# Side-chain swaps in a minibinder against a DUF2750 domain-containing protein

The target was a DUF2750 domain-containing protein from Pseudomonadota.

Target sequence: MSYRMHPKQLENVFALTSKQRYEHFISKVCDWEELWILEDNNENFLIITPQQDLEYLPVWPHADYALAFHEVYPSLKPSQIQLDTFLEIWLPNLNNDGLKAGVLPNLGTTVWNIDPLDLKEELENELKQYE

Starting minibinder sequence: RLSVPPNDSDNEDEQIIAVNITREEFEAARAVAGDRPLFFIEQPDGRIYLVVTYAEFKRLLAELAAAQ

In silico complex, binder last:
Amino acid sequence: MSYRMHPKQLENVFALTSKQRYEHFISKVCDWEELWILEDNNENFLIITPQQDLEYLPVWPHADYALAFHEVYPSLKPSQIQLDTFLEIWLPNLNNDGLKAGVLPNLGTTVWNIDPLDLKEELENELKQYE
Amino acid sequence: RLSVPPNDSDNEDEQIIAVNITREEFEAARAVAGDRPLFFIEQPDGRIYLVVTYAEFKRLLAELAAAQ
Repeated sequence: MSYRMHPKQLENVFALTSKQRYEHFISKVCDWEELWILEDNNENFLIITPQQDLEYLPVWPHADYALAFHEVYPSLKPSQIQLDTFLEIWLPNLNNDGLKAGVLPNLGTTVWNIDPLDLKEELENELKQYE
Repeated sequence: RLSVPPNDSDNEDEQIIAVNITREEFEAARAVAGDRPLFFIEQPDGRIYLVVTYAEFKRLLAELAAAQ
């Protein structure tokens, strides 16, 4: 785990709108340079497929958000991705596969669903502020 | 890669659908559902998708009609 999160923080973030959680994701991921997905024990990562044209990789800025989904996906666990690997490998591969990024879904209500190359650009723009 | 389990139920009512809805319909659906969770996908261009079973969709439509 990167930083320790108080349980009240998780509740407060999950109560935000999907757009507000997206902004939180951008800020935290650029600050800590890591993010999280869900995988099984064989490194198969979760893709959510409501319809063919709406498939997305769920992503979180902290493992505790992903752990909140344990009762939904009991066989999956949080898996860390370094930000540079996410930018250079994951986002281009999602684009090539016609998949979206699903940013900081909360339990059963909303997700911000964004084009992976747009997400890459927004993360890269935010990172420029640290130079 | 793991997908959400396929929508392969023999019962049409258990099939999962994604419905493109307006902002007004999004707010109305949340108001009628109250604490009952409804799942939505939101996109930067303003598109919103309600993701539900067909049975839940029929229930929601009836609730919206009753709230008129």

All structures and changes in binding described here were predicted by computation, and none was measured.

## Trial 1

The swap F40Y, in binder strand 3, weakened predicted binding. Like the phenylalanine, the tyrosine made backbone hydrogen bonds with target T109 and V111 and rested against T110. It added packing against target T109, and binder Q43 gained a hydrogen bond to target N113. These gains did not explain the decline, and the starting design remained the current lead.

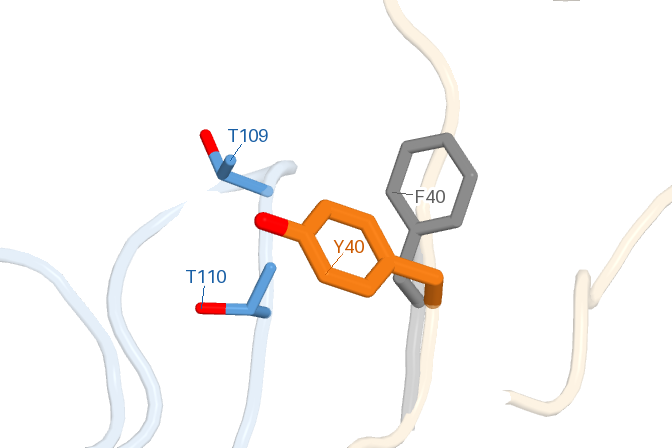
F40Y beside target T109 and T110, with the old side chain in gray, the new one in orange and target residues in blue. In every panel, a dashed line is a polar contact in that particular model; a bond that most other predictions lack is treated as absent in the text.

## Trial 2

A18V, in binder strand 2, made predicted binding much stronger. Alanine had contacted only target Q51, whereas valine also reached P50, suggesting that the larger nonpolar group covered this loop better. Binder L38 gained a backbone hydrogen bond with target T109, and binder F39 traded contacts with target G108 and V111 for one with Y56. This variant became the current lead.

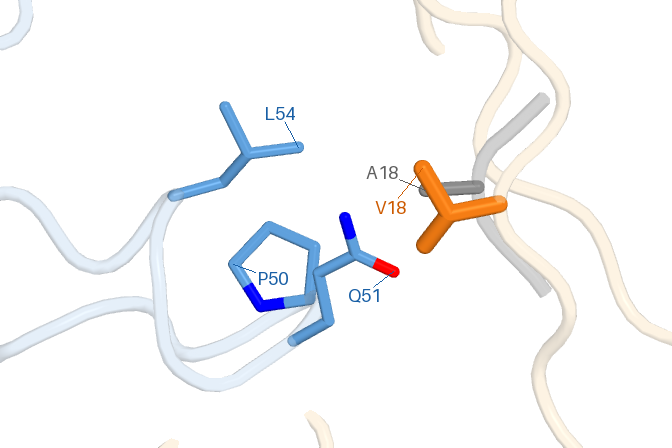
A18V beside target P50, Q51 and L54.

## Trial 3

Together, R1M, I16V and F40Y were strongly disfavored by the calculation. In the current lead, binder R1 lay against target F45, binder I16 had no consistent partner, and binder F40 paired with target T109 and V111. The variant could not be placed reliably on the target and was dropped. F40Y had been unfavorable alone, but its share here was unknown.

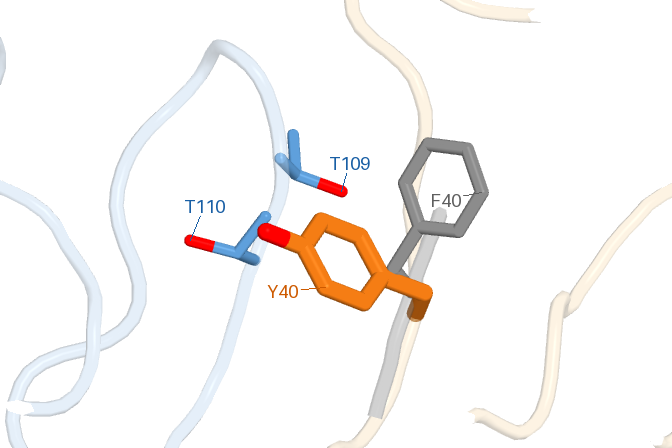
F40Y near target T109 and T110, with the variant overlaid on the earlier design's pose.

## Trial 4

L2V, S3E and P44E greatly reduced predicted binding. Binder V2 kept the backbone pairing with target F45 and I47 but lost leucine's contact with D40. Binder E3 sat near target E55, while binder E44, despite new hydrogen bonds, lay close to target D115 and D118. Repulsion between acidic groups was a plausible cause, although no swap was isolated and backbone bonds to target T49 and T109 also disappeared. The current lead was retained.

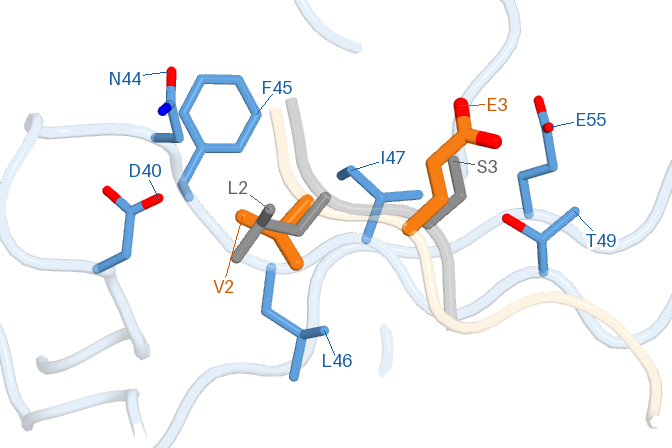
L2V and S3E among target D40, N44, F45, I47 and E55.

## Trial 5

Predicted binding improved with F39L, in binder strand 3. The phenylalanine had leaned on target I48 and Y56, whereas leucine lay against T109. Binder R1 gained a hydrogen bond to target N44, while binder V4, P37 and I41 lost contacts with target Y73, G108 and P50, respectively. Leucine may have fitted more easily beside the paired strands while remaining hydrophobic. It joined A18V in the current lead.

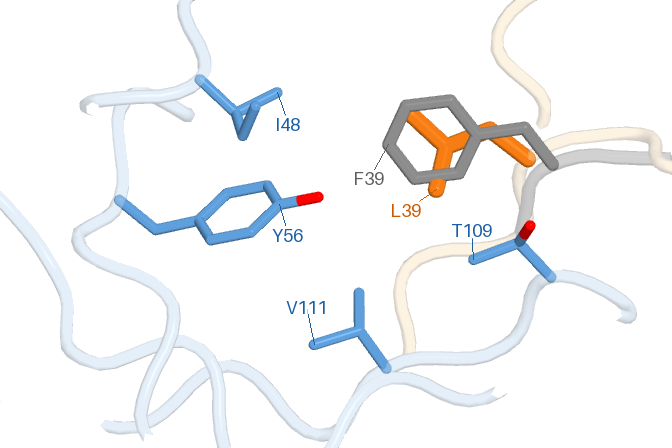
F39L with target I48, Y56, T109 and V111.

## Trial 6

With Y49M, in binder strand 4, predicted binding was much weaker. Both side chains contacted target L54, which now also met binder V18 and I41. Binder R1 gained a salt bridge with target E55, but hydrogen bonds from binder V4 and L38 to target T49 and T109 were lost. The tyrosine may have helped hold those strands in position, and it stayed in the current lead.

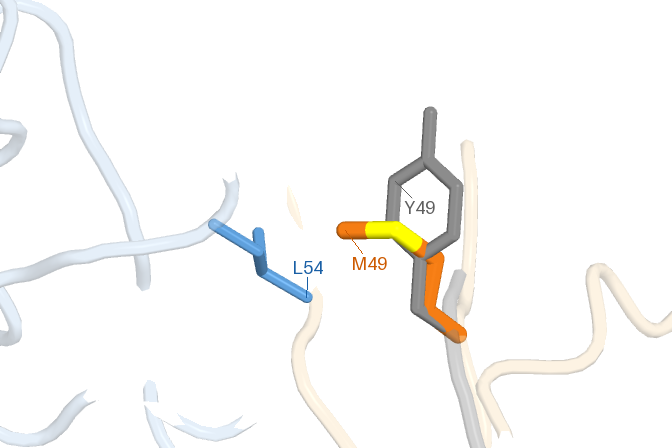
Y49M next to target L54.

## Trial 7

S3Q left predicted binding essentially unchanged. The serine, in binder strand 1, had only grazed target I47 and T49, and the longer glutamine settled against T49. That extra contact apparently added little, and the swap was not carried forward.

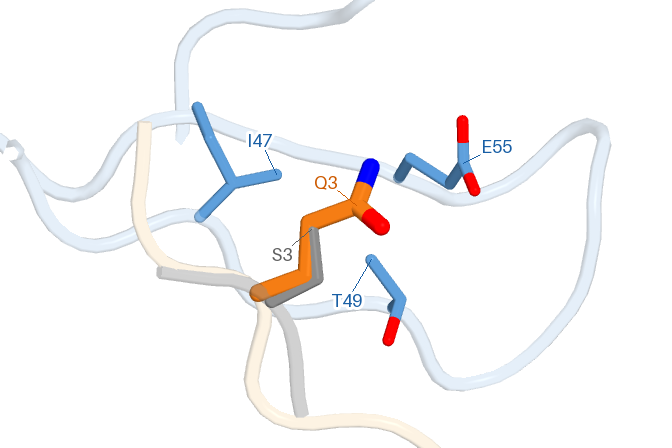
S3Q near target I47, T49 and E55.

## Trial 8

The calculation strongly disfavored the combination of S3P, V18A and L39N. Binder P3 made no lasting contact, binder A18 hydrogen-bonded to target Q51 but no longer reached P50, and binder N39 lay against target G108 instead of T109. Binder V4 also lost hydrogen bonds to target I47 and T49. Proline may have distorted strand 1 while the other swaps removed nonpolar surface, but their effects could not be separated. None was kept.

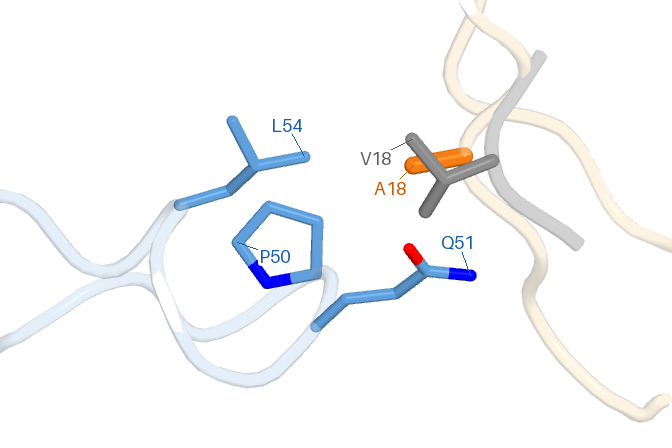
V18A beside target P50, Q51 and L54.

## Trial 9

R1F, L38P and L39N made predicted binding far weaker. Binder F1 still covered target F45 and I47 but lacked the hydrogen bond to N44. Binder P38 retained a hydrogen bond to target T109, though no longer between backbones, and binder N39 scarcely reached that residue. Proline has no backbone amide hydrogen and suits strands poorly, so looser pairing of strand 3 was one possible cause. The current lead stood.

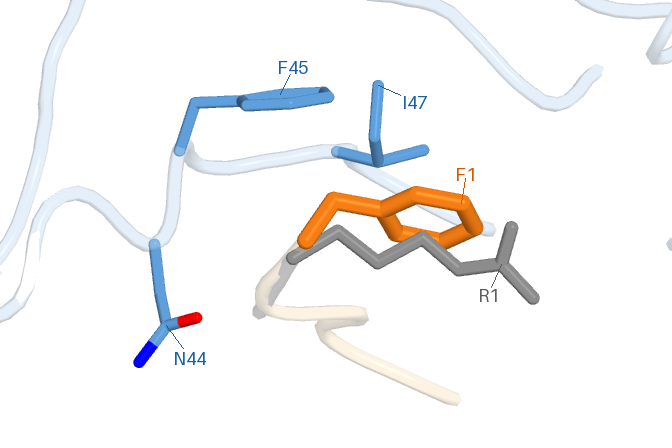
R1F with target N44, F45 and I47.

## Trial 10

The single swap E42A sharply reduced predicted binding. The glutamate, in binder strand 3, had hydrogen-bonded to target S18, lain against W112 and paired through its backbone with V111 and N113. With alanine, no dependable complex was predicted. Because alanine can form the same backbone bonds, the result pointed to the glutamate side chain as important, and E42 was retained.

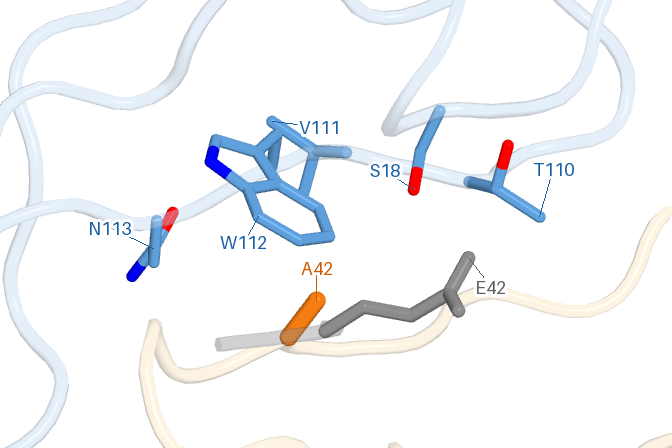
E42A superimposed on the earlier design's pose, near target S18, V111, W112 and N113.

## Trial 11

Q15D, I41L and E42T were, as a set, heavily disfavored by the calculation. Binder Q15 had lacked a stable target contact, but binder I41 had nestled against target Y56, V111 and N113, next to the link between binder E42 and target S18. The variant had no well-defined binding position and was discarded. Losing the glutamate could have sufficed, given trial 10, although the other swaps may have contributed.

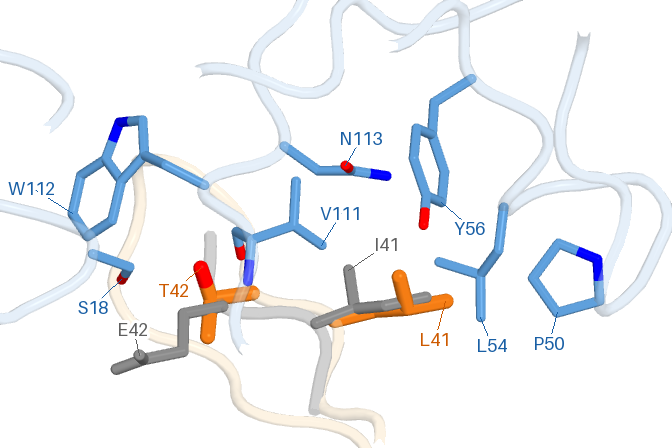
I41L and E42T overlaid on the earlier design's pose, with target S18, Y56, V111, W112 and N113.

## Trial 12

Predicted binding was far weaker with L2M, P37Y and Y49K. Beforehand, binder L2 had contacted target D40 and N44, binder P37 had skimmed target L107 through T109, and binder Y49 had rested on target L54. The variant's placement was too uncertain to assign new contacts. A charged lysine may have been a poor partner for target L54, but no swap could be singled out, and the current lead was kept.

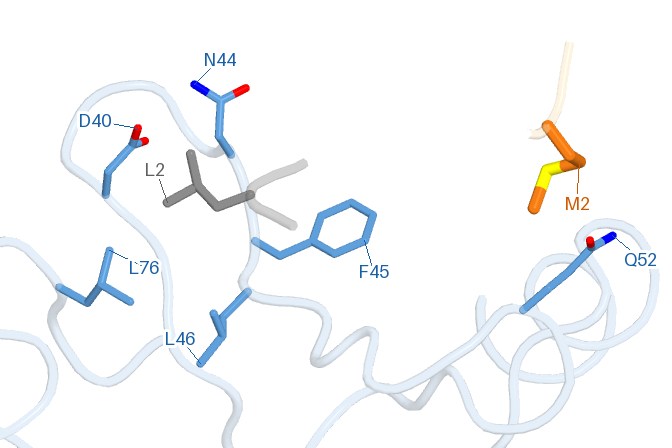
L2M placed on the earlier design's pose, near target D40, N44, F45 and L46.

## Trial 13

Predicted binding was stronger with L2V, P5M and P6K. Binder V2 lost contact with target D40 but kept N44 and the backbone pairing with F45 and I47. Binder M5 reached target I48, where proline had only brushed T49, and binder K6 remained marginal. Binder V4 also regained target Y73. Added hydrophobic packing may have helped, although credit could not be divided. All three swaps entered the current lead.

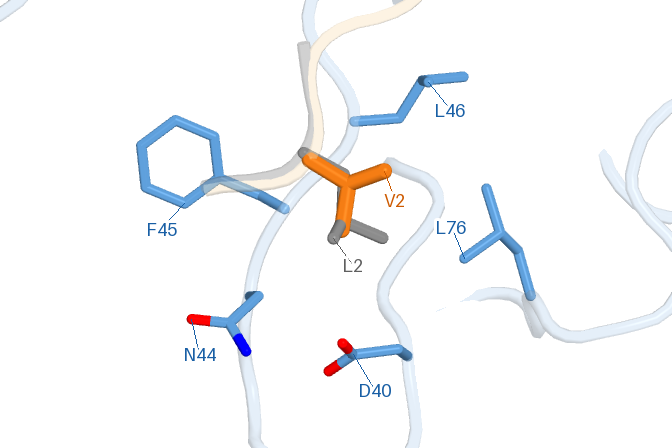
L2V among target D40, N44, F45 and L46.

## Trial 14

L38E, in binder strand 3, was disfavored by the calculation. Both residues made the same backbone hydrogen bond with target T109, so the contacts offered no explanation for the poorer showing of the charged side chain. Leucine stayed in the current lead.

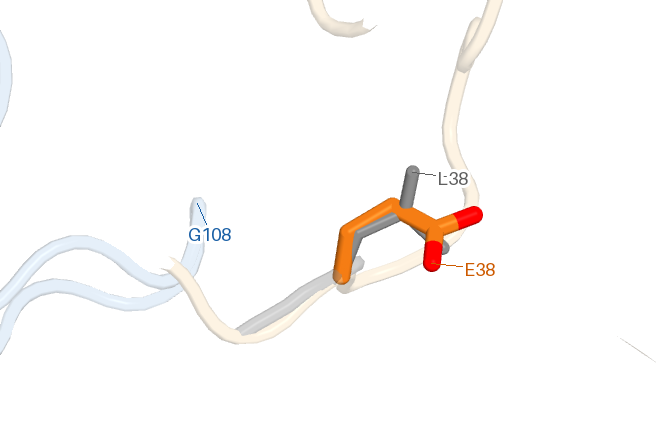
L38E next to target G108.

## Trial 15

After the swap K6E, predicted binding was about the same. Lysine and glutamate each made only glancing contact with target T49, suggesting that charge mattered little at this peripheral position in a binder loop. The current lead kept K6.

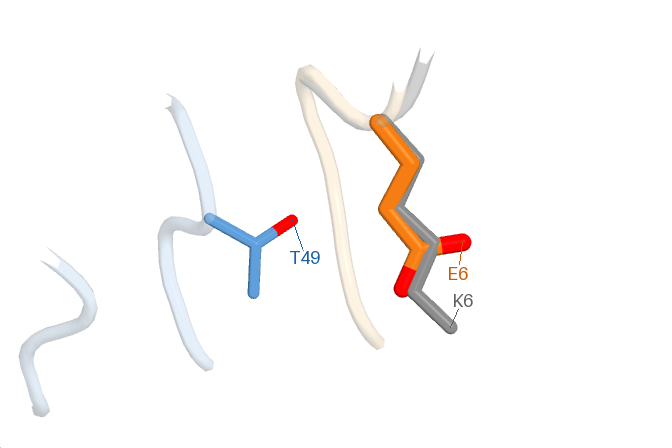
K6E near target T49.

## Trial 16

E42K greatly weakened predicted binding. The glutamate's contacts with target S18 and W112 could not be compared with those of lysine, because no reliable bound arrangement emerged. As with alanine and threonine, the replacement presumably could not reproduce the shape and hydrogen-bond acceptance of glutamate. The swap was not adopted.

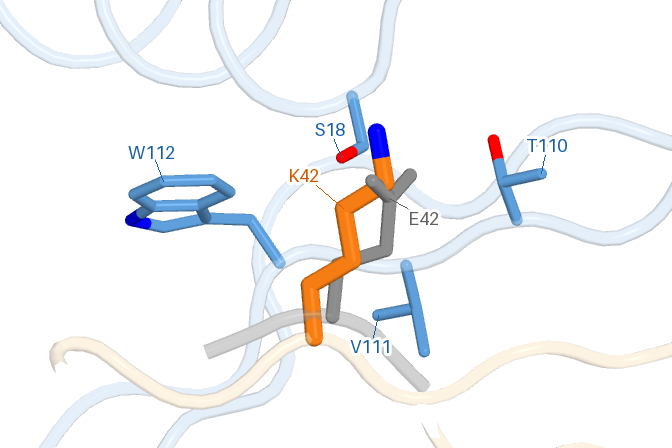
E42K superimposed on the earlier design's pose, with target S18, T110, V111 and W112.

## Trial 17

V4H, M5H and F40A left predicted binding much reduced. Binder V4 had sat among target L46, I48 and Y73, binder M5 against target I48, and binder F40 against target T110. The variant could not be positioned with confidence and was set aside. Polar histidines may have suited the hydrophobic patch poorly, and alanine removed an aromatic contact, but the individual effects were unresolved.

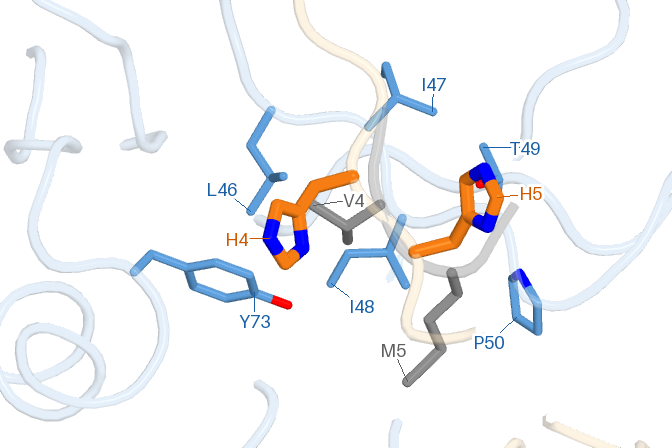
V4H and M5H with target L46, I47, I48, T49 and Y73.

## Final design and target preferences

The best design came from trial 13 and carried L2V, P5M, P6K, A18V and F39L. Its interface was modelled with confidence, and its predicted binding was much stronger than that of the starting design.

Final sequence: RVSVMKNDSDNEDEQIIVVNITREEFEAARAVAGDRPLLFIEQPDGRIYLVVTYAEFKRLLAELAAAQ

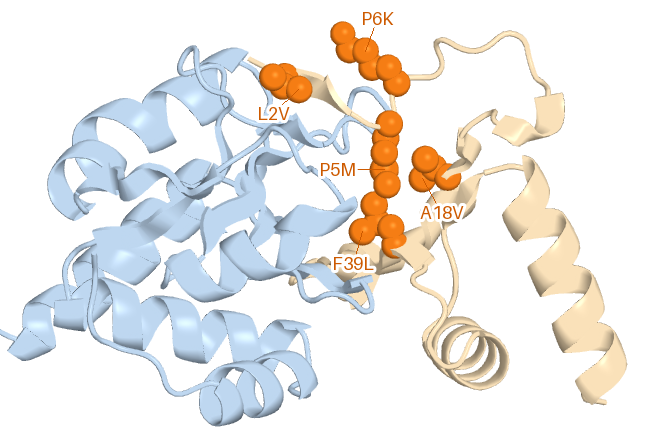
The whole final complex, with the target in pale blue, the binder in pale orange and side chains that differ from the start as orange spheres.

The predictions favored a binder that paired its backbone with two target strands. Binder V2 and V4 ran along target F45, I47 and T49, with nonpolar V4 and M5 of the binder covering the patch around target I48. Binder L38, F40 and E42 ran along target T109, V111 and N113. On this binder strand, single swaps favored leucine over glutamate at 38, leucine over phenylalanine at 39, and phenylalanine over tyrosine at 40. Glutamate at 42, facing target S18 and W112, was preferred to every replacement tried. Against the target loop containing P50, Q51 and L54, the calculation favored valine over alanine at binder position 18 and tyrosine over methionine at 49.

The predictions argued most clearly against replacing binder E42 or Y49. Less directly, because the evidence came from combined swaps, they disfavored prolines in the pairing strands, histidines at binder positions 4 and 5, and acidic side chains near target E55, D115 and D118. Glutamine at binder position 3 and either charge at position 6 were tolerated with little change in predicted binding.